# Binder edits against an NYN domain: swap-by-swap notes

The target is the NYN domain-containing protein from Ktedonobacteraceae.

Target sequence: MTRQIFVDGYNVIKNNPMFQSLGVHSLANARRILIQQLKNRYRLSEFSVSVVFDGDGAKEQTSHEEHIRIIYSRYGEKADQVIIRLALQARNMGYEVDMYSDDGEIRDAVVERGGNPRSTANLATQLKSAPRDVEARAQHRIETRRIYGLNPADKAKWDYEETGAQHHRGKKKKRKGRH

Starting binder, the first parent: PSKKELMRRALEIMRRANRRYKERGEELTAEEKAELERLAEESGNDEFDQFVNIAVQLGGEFMDILVPVLESPIRQ

This is the structural model for those sequences.
């Protein structure tokens, strides 16, 4: 059984001085940096990671960057409502749940549903603690570019996901969330 | 050296690295990474340390985001 991680995106940005500084300059860039740090920190893990932001569109928007799911709530729904719903769903499916936010109400709601709230300071520590992890991910990125950029493996990777094929396209480890 | 002086030295390293990355696609050298980390540790400033960690972790493609923020008078 694995774990699902939920990140209250704007709560992290407003409560972390570095992300707050980025956000004053450009909120879009603060989001880009947060998402990239999450990608780097969890690239080799089996964990599902979702970052949720307040959105203003007519519908909830979901996209992916590698294994990071990026969710914008619809107009009229807060990111915390989305996170609480998804955390309950994950718990009902038997996943352990970690949720990063300093908001007391969402933290209490997550505990009530059997999840583990974590502080944004704890997230910052986890994102910071990867100098060796950064080098390993940089080397992994270089090798991935060599493999996929030199042949149609990038297309085959997409086809693999659609067809359910059991291919192993130069992945170093299969037992963790690869990726 | 003061926190501001340490930050100024780190900013100079990052500006030079950003220019080099834009021109030649070259990442931070190991020497540059070590110096940035030393400046961050010596400063004792958590926000500055986080900026340095981002620069070291994410590399040259993000320097265009980081350098202007460090140059901003709002967050110096």
């Amino acid at each position: 059984m694995t774990r699902q991680i939920f990140v209250d995106g704007y709560n992290v940005i407003k409560n972390n001085p570095m992300f707050q500084s980025l956000g004053v300059h450009s909120l879009a860039n603060a989001r880009r940096i947060l998402i990239q740090q999450l990608k780097n920190r969890y690239r080799l893990s089996e964990f599902s990671v979702s970052v949720v932001f307040d959105g203003d569109g007519a519908k909830e928007q979901t996209s992916h960057e590698e294994h990071i799911r990026i969710i914008y709530s619809r107009y009229g729904e807060k990111a915390d409502q989305v996170i609480i719903r998804l955390a309950l769903q994950a718990r009902n499916m038997g996943y352990e749940v970690d949720m990063y936010s300093d908001d007391g109400e969402i933290r209490d709601a997550v505990v009530e549903r059997g999840g583990n709230p974590r502080s944004t300071a704890n997230l910052a520590t986890q994102l910071k603690s990867a100098p060796r992890d950064v080098e390993a991910r940089a080397q992994h990125r270089i090798e991935t570019r060599r493999i996929y950029g030199l042949n149609p493996a990038d297309k085959a990777k997409w086809d693999y996901e659609e067809t359910g094929a059991q291919h192993h396209r130069g992945k170093k480890k299969k037992r963790k969330g690869r990726h | 050296p003061s926190k501001k002086e340490l930050m100024r030295r780190a900013l100079e390293i990052m500006r030079r690295a950003n220019r080099r990355y834009k021109e030649r696609g070259e990442e931070l050298t190991a020497e540059e990474k070590a110096e940035l980390e030393r400046l961050a540790e010596e400063s004792g400033n958590d926000e500055f340390d986080q900026f340095v960690n981002i620069a070291v972790q994410l590399g040259g493609e993000f320097m265009d985001i980081l350098v202007p923020v460090l140059e901003s008078p709002i967050r110096q």

All structures and binding effects here are computed from models, and none has been measured in an experiment.

## Q57F/L66M

Gln57 sits on the binder's helix 3, where its side chain hydrogen-bonds to the target's Gln37 and to the backbone of the target's Leu127. Leu66, on helix 4, only grazes the target's Leu22. This variant makes Gln57 a phenylalanine and Leu66 a methionine.

It is expected to be a much weaker binder, so the parent stays. The model finds no dependable placement for it, so the new contacts can't be read. Phenylalanine can't replace glutamine's side-chain hydrogen bonds, which may contribute, but the pair doesn't show which swap does the damage.

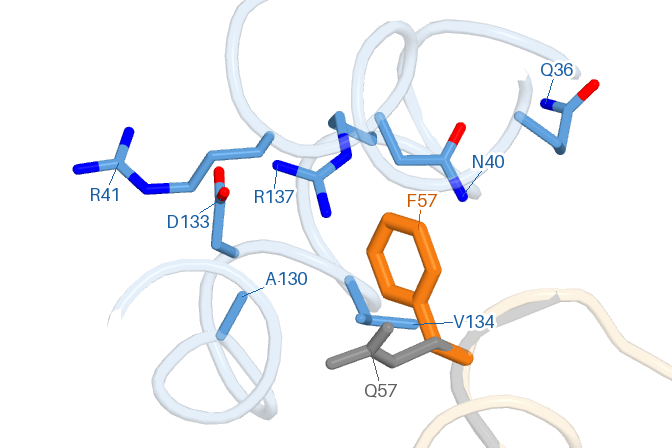
Close-up of Q57F laid onto the parent's pose, with the old side chain gray, the new one orange and target residues including Gln36, Asn40 and Arg41 blue. Dashes in these pictures mark polar contacts in a single prediction; some don't hold up in repeat predictions, and the text doesn't count them.

## F62Y

Phe62 is on the binder's helix 4, with its ring against the target's Ile33 and Gln36. The swap to tyrosine keeps the ring and adds a hydroxyl.

This variant is expected to be a stronger binder and becomes the new parent. Tyr62 still covers Ile33 and Gln36, also reaches the target's Arg32, and gains a hydrogen bond to Gln36. The likely reason is that the hydroxyl gives the ring a polar partner on a surface that mixes greasy and polar groups.

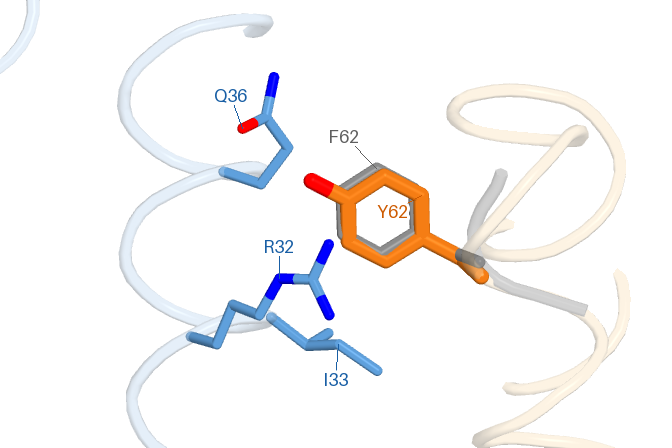
Close-up of F62Y beside the target's Arg32, Ile33 and Gln36.

## I54M

Ile54, on helix 3 of the binder, packs against the target's Met18, Ile33 and Gln37. Methionine is also hydrophobic, but longer and more flexible.

The swap is predicted to diminish binding, and Ile54 stays. Met54 keeps all three contacts and adds the target's Leu22, yet the binder shifts. Glu47 loses its packing on Pro17, Asp49 its salt bridge with Lys128, and Asn53 its contact with Lys128. Perhaps the longer side chain fits only at the expense of these neighbors.

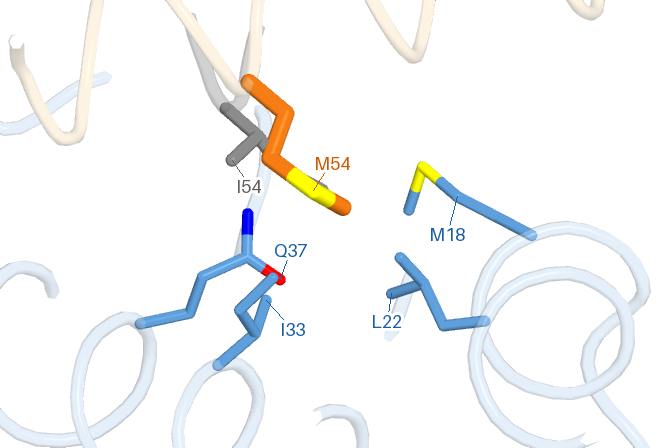
Close-up of I54M with the target's Met18, Leu22, Ile33 and Gln37.

## F51L

Phe51 is another helix 3 residue of the binder, resting on the target's Met18 and Leu22. Leucine keeps the position hydrophobic but removes the aromatic ring.

Predicted affinity decreases, so the parent is unchanged. Leu51 touches the same two target residues, but contacts around it thin out: Glu47 leaves Met18, Asn53 leaves Lys128 and Ile54 leaves Ile33. A smaller side chain probably fills this spot less well.

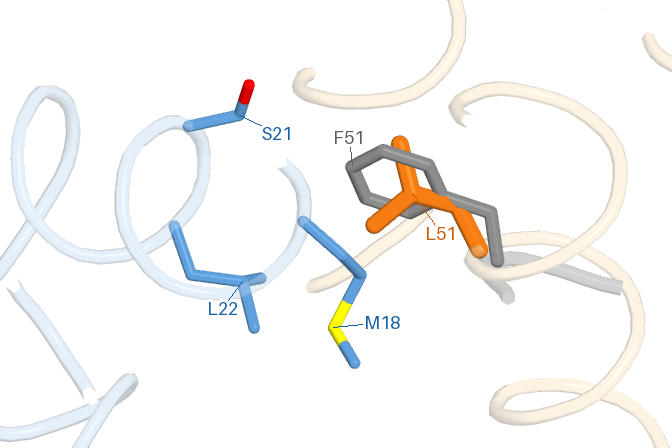
Close-up of F51L with the target's Met18, Ser21 and Leu22.

## I65L/L66F

These neighbors sit on the binder's helix 4. Ile65 packs on the target's Asn29 and Ile33, while Leu66 makes only slight contact with Leu22 and Ile33. Here Ile65 becomes leucine and Leu66 becomes phenylalanine.

The double swap is predicted to be very harmful, and neither change is kept. No reliable pose emerges, so there are no new contacts to interpret. The added bulk of phenylalanine is one possible cause, but this variant alone can't separate the two swaps.

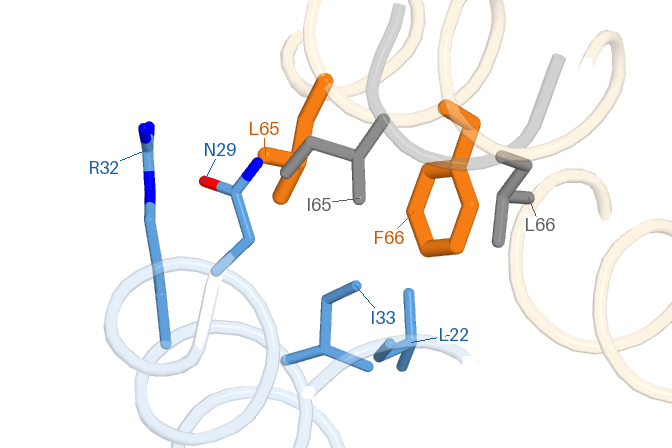
Close-up of I65L/L66F with the target's Leu22, Asn29, Arg32 and Ile33.

## E47N

Glu47, on the binder's helix 3, packs on the target's Pro17 and Met18 and hydrogen-bonds to Ser21. Asparagine is still polar, but shorter and uncharged.

This variant is expected to be a weaker binder, and Glu47 remains. The pose shifts, and Asn47 touches only Pro17, losing both Met18 and the Ser21 hydrogen bond. The shorter side chain probably lacks the reach to hold all three.

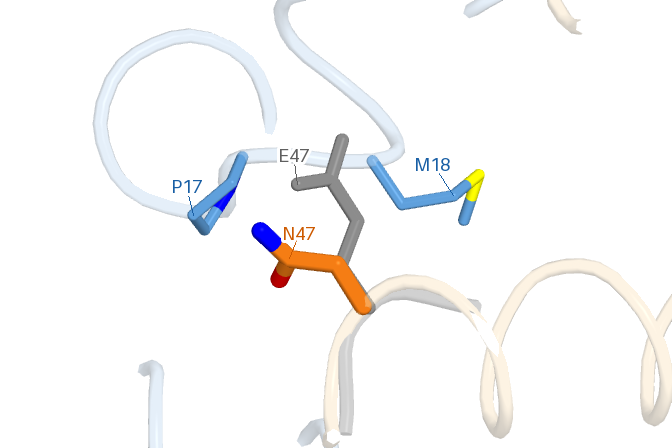
Close-up of E47N, with the old binder laid onto the new pose, near the target's Pro17 and Met18.

## Q57Y

Gln57 comes up again, this time alone. In the current parent its side chain hydrogen-bonds to the backbone of the target's Leu127. Tyrosine can also form hydrogen bonds, but brings a large ring.

Predicted affinity decreases sharply, and the parent keeps Gln57. The model again fails to settle on a trustworthy pose. Since tyrosine keeps some polar character, the bulk of the ring is a plausible problem here.

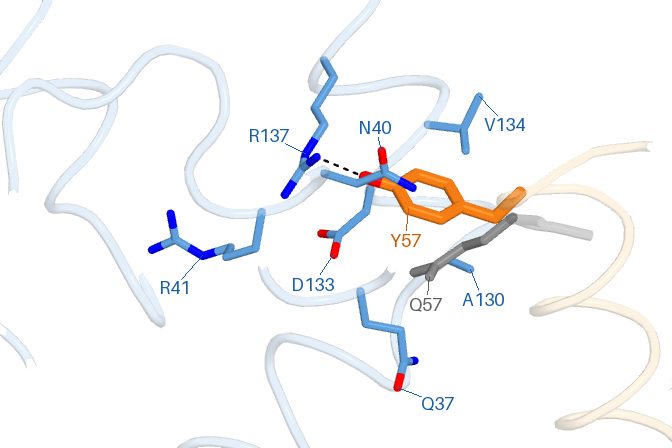
Close-up of Q57Y with target residues including Gln37, Asn40 and Arg41.

## V69E

Val69 lies on the binder's helix 4, against the target's Ser21, Leu22 and His25. Glutamate puts a longer, negatively charged side chain there.

The swap is predicted to be severely harmful, so Val69 stays. There is no dependable pose from which to read replacement contacts. A likely reason is the cost of bringing a charge up against Leu22 without a clear partner.

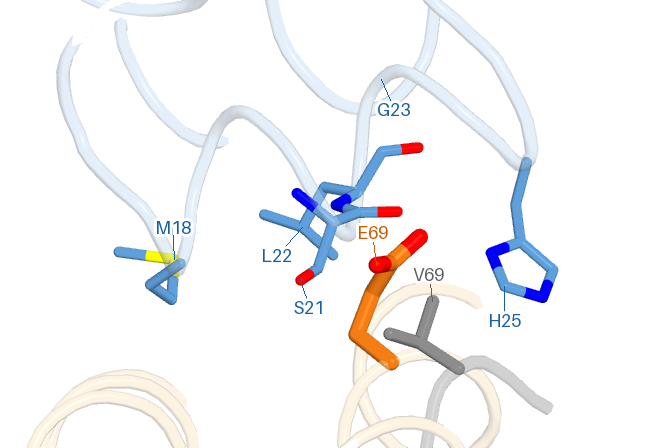
Close-up of V69E laid onto the parent's pose, with target residues including Ser21, Leu22 and His25.

## L58V/V69F

Leu58, on helix 3 of the binder, packs on the target's Gln36. Val69, on helix 4, contacts Ser21, Leu22 and His25. This variant shortens the first to valine and enlarges the second to phenylalanine.

It is expected to be a weaker binder, and both swaps are dropped. Val58 touches Gln36 and Gln37, and Phe69 keeps all three of valine's contacts. The pose shifts, however, and Glu47 loses Pro17 and its Ser21 hydrogen bond, while Asn53 loses Lys128. Those losses may explain the drop, but not which swap causes it.

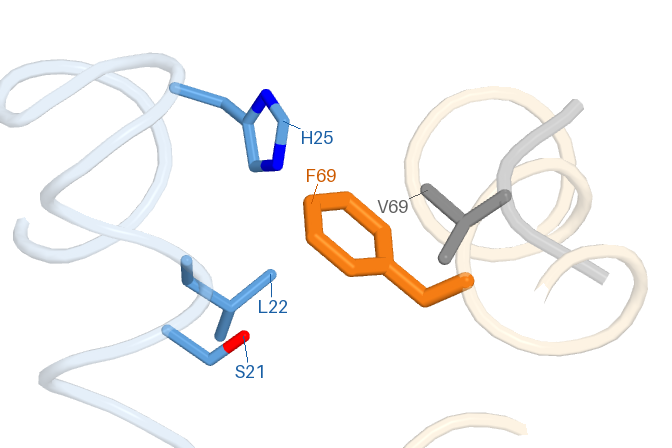
Close-up of V69F, with the old binder laid onto the new pose, near the target's Ser21, Leu22 and His25.

## Y62T

The parent's Tyr62 packs on the target's Arg32, Ile33 and Gln36, and hydrogen-bonds to Gln36. Threonine keeps a hydroxyl but has no ring.

Binding is predicted to diminish, so Tyr62 stays. Thr62 reaches only Ile33. Elsewhere, Glu47 loses Pro17 and Met18, and Asp49 loses its salt bridge with Lys128, while Leu58 picks up Asn40. It seems that a hydroxyl without the ring is too small to cover this patch.

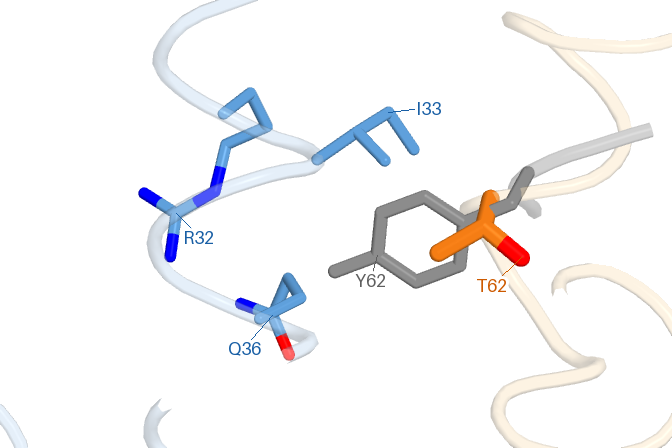
Close-up of Y62T with the target's Arg32, Ile33 and Gln36.

## I54A/R75H

Ile54 packs on the target's Met18, Ile33 and Gln37. Arg75, near the end of the binder's helix 4, hydrogen-bonds to the target's Ser21. The swaps are to alanine and histidine.

This variant is expected to be a far weaker binder, and the parent stands. No firm pose comes out of the model. Alanine strips away much of the hydrophobic surface at position 54, a reasonable suspect, but the histidine swap could contribute too.

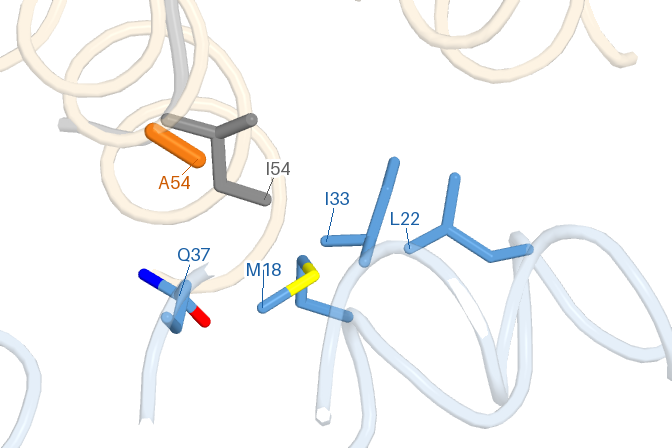
Close-up of I54A laid onto the parent's pose, with the target's Met18, Leu22, Ile33 and Gln37.

## Q50F

Gln50, on the binder's helix 3, hydrogen-bonds to the target's Asn16 and packs on Met18. Phenylalanine offers a large hydrophobic ring instead.

Predicted affinity falls steeply, and Gln50 is retained. The complex has no trustworthy arrangement in the model. Phenylalanine's side chain can't make the hydrogen bond to Asn16, which probably matters at this partly polar spot.

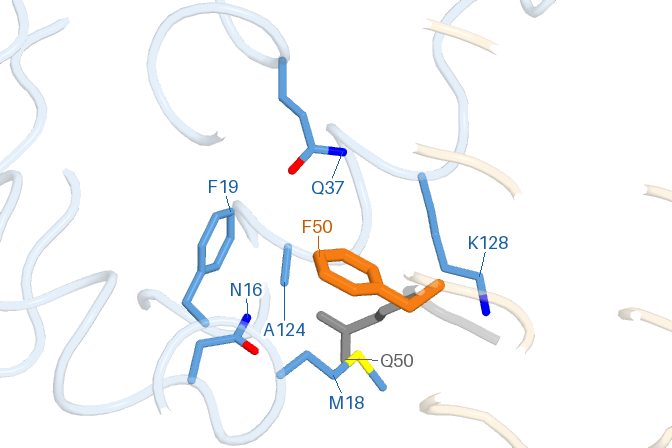
Close-up of Q50F with target residues including Asn16, Met18 and Lys128.

## I54V

Position 54 returns, with isoleucine against the target's Met18, Ile33 and Gln37. Valine has a similar branched shape, but is one carbon smaller.

The swap is predicted to boost binding by a wide margin, and V54 joins Y62 in the new parent. Val54 touches the same three target residues, while Glu61 loses a salt bridge with Arg32 and Val69 loses Leu22. These contacts don't explain the gain; a slightly better fit for the smaller side chain is only a guess.

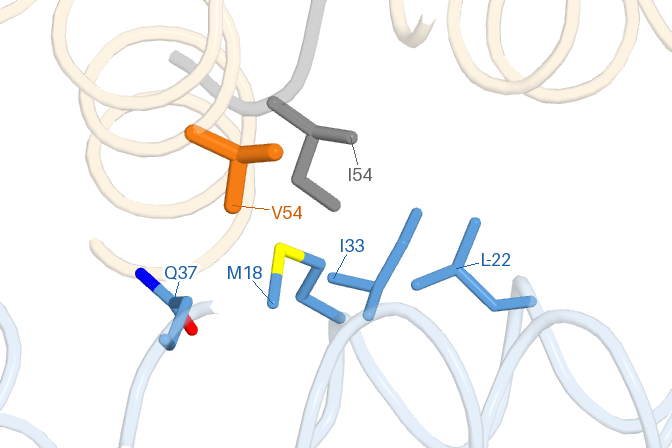
Close-up of I54V with the target's Met18, Leu22, Ile33 and Gln37.

## F51L in the V54 parent

The same swap as before is now made beside Val54. In this parent, Phe51 packs on the target's Met18, Ser21 and Leu22.

It is expected to be a much weaker binder, so Phe51 stays. The binder takes up a different pose, with Leu51 against the target's Asn29 and Ile33 instead. As before, losing the large aromatic side chain is the likely problem, and here the original placement goes with it.

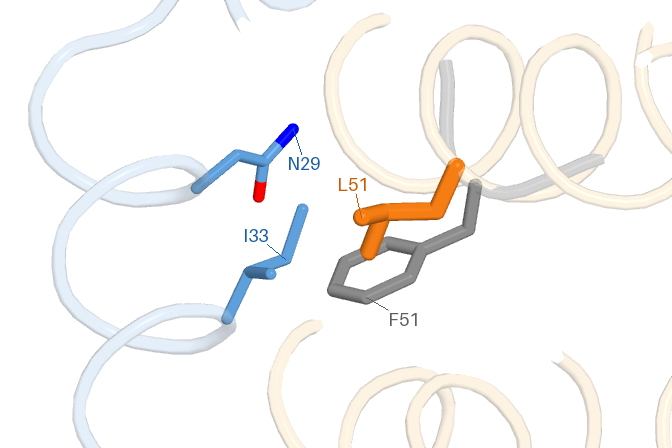
Close-up of F51L, with the old binder laid onto the new pose, near the target's Asn29 and Ile33.

## L66F

Leu66, on the binder's helix 4, has only marginal contact with the target's Leu22 and Ile33. This time phenylalanine replaces it without a second swap.

The change is predicted to be very harmful, and the parent is kept. Phe66 packs properly on Leu22 and Ile33, and Glu61 gains a salt bridge with Arg32. Yet the pose shifts, Glu47 loses Met18 and Val54 loses Ile33. The ring is probably too bulky here, so extra local contact doesn't pay off.

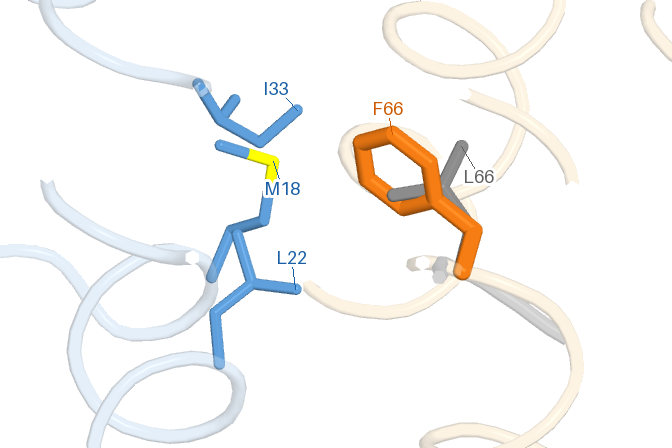
Close-up of L66F with the target's Met18, Leu22 and Ile33.

## E47W/N53D

Both positions are on the binder's helix 3. Glu47 packs on the target's Pro17 and Met18 and hydrogen-bonds to Ser21; Asn53 packs on Lys128. The swaps bring in a large aromatic tryptophan and a negatively charged aspartate.

Together they are predicted to be helpful, and both enter the new parent. Trp47 packs on Pro17, Met18 and Ser21 and keeps a hydrogen bond to Ser21. Asp53 stays against Lys128 and hydrogen-bonds to Ser129 and its backbone. The pose shifts, and Val54 loses Ile33 and Gln37. Broad aromatic cover and a negative charge near lysine both make sense, but their shares can't be separated.

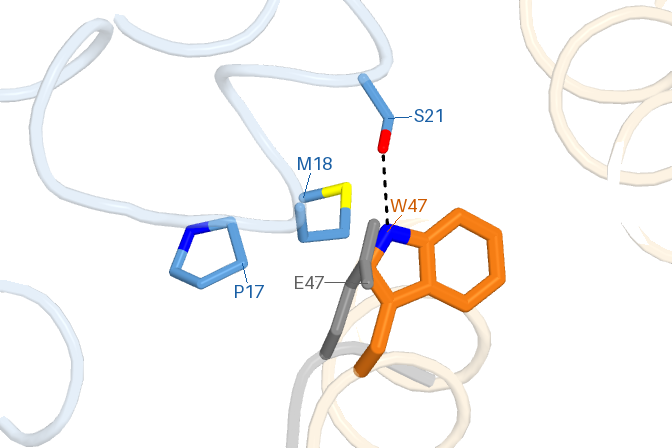
Close-up of E47W with the target's Pro17, Met18 and Ser21.

## V69T

Val69 packs on the target's Ser21, Leu22 and His25. Threonine is close to valine in size, but carries a hydroxyl.

The swap is predicted to be harmless, with affinity about the same, and the parent keeps valine. Thr69 still touches Ser21 and Leu22 but loses His25. Similar size probably explains the tolerance, and suggests that mild polarity is acceptable where glutamate's charge was not.

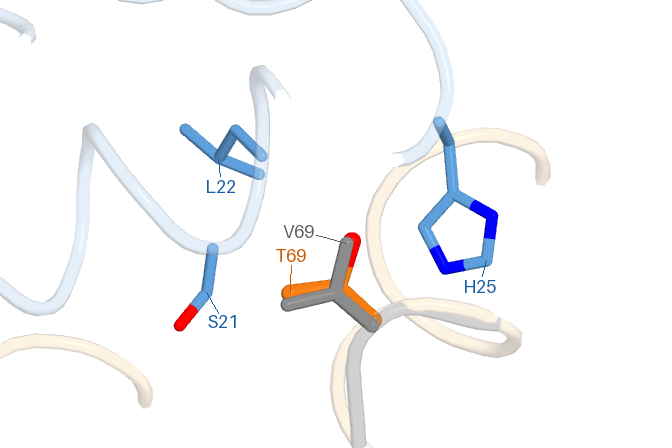
Close-up of V69T, with the old binder laid onto the new pose, near the target's Ser21, Leu22 and His25.

## L66V

Leu66 still only brushes the target's Leu22 and Ile33. Valine makes this side chain smaller.

This variant is expected to be a weaker binder, and Leu66 stays. Val66 has no lasting contact with the target. The pose shifts: Phe51 regains Leu22 and Val54 regains Ile33, but Glu37 loses its salt bridge with Arg132 and Trp47 loses Met18. Valine may simply be too small to support the parent's pose.

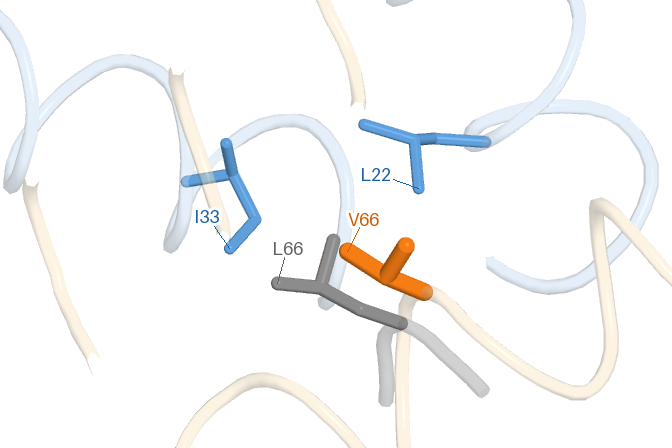
Close-up of L66V with the target's Leu22 and Ile33.

## The final design

The best design is the E47W/N53D variant, which also carries F62Y and I54V. It is predicted to be a far stronger binder than the starting design.

Final sequence: PSKKELMRRALEIMRRANRRYKERGEELTAEEKAELERLAEESGNDWFDQFVDVAVQLGGEYMDILVPVLESPIRQ

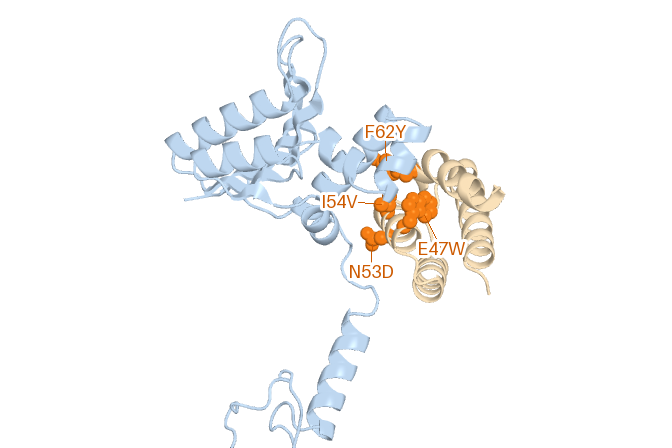
The whole final complex, with the target pale blue, the binder pale orange and the side chains that differ from the start shown as orange spheres.

## What this target wants from a binder

The predictions favor a binder whose helix 3 covers the target's Pro17, Met18 and Ser21 while reaching Lys128 and Ser129. Position 47 needs a side chain with reach: glutamate serves, asparagine falls short, and tryptophan does well alongside Asp53. Position 51 favors phenylalanine over leucine in both parents. Position 54 favors a compact, branched hydrophobic residue, with valine ahead of isoleucine; methionine does worse, and alanine fails in a pair.

Polar side chains matter too. Gln50, facing Asn16, and Gln57, reaching Gln37, Asn40, Ser129 and the Leu127 backbone, are best left alone, since the aromatic swaps tried there are predicted to be very costly. Near Lys128, acidic residues look suitable: Asp49 forms a salt bridge, and Asp53 adds hydrogen bonds to Ser129, though its own benefit is untested.

On helix 4, position 62 wants an aromatic ring with a hydroxyl, to cover Arg32, Ile33 and Gln36. Position 69 takes valine or threonine, but not glutamate. Position 66 favors leucine even though it hardly touches the target, with valine too small and phenylalanine apparently too big. The effects of changing positions 58, 65 and 75 remain unclear, because each was swapped only as part of a pair.

The broader lesson is to avoid bulk at positions 57 and 66 and charge at position 69, and to judge a swap by the whole predicted pose, since several variants keep or gain local contacts and still come out weaker.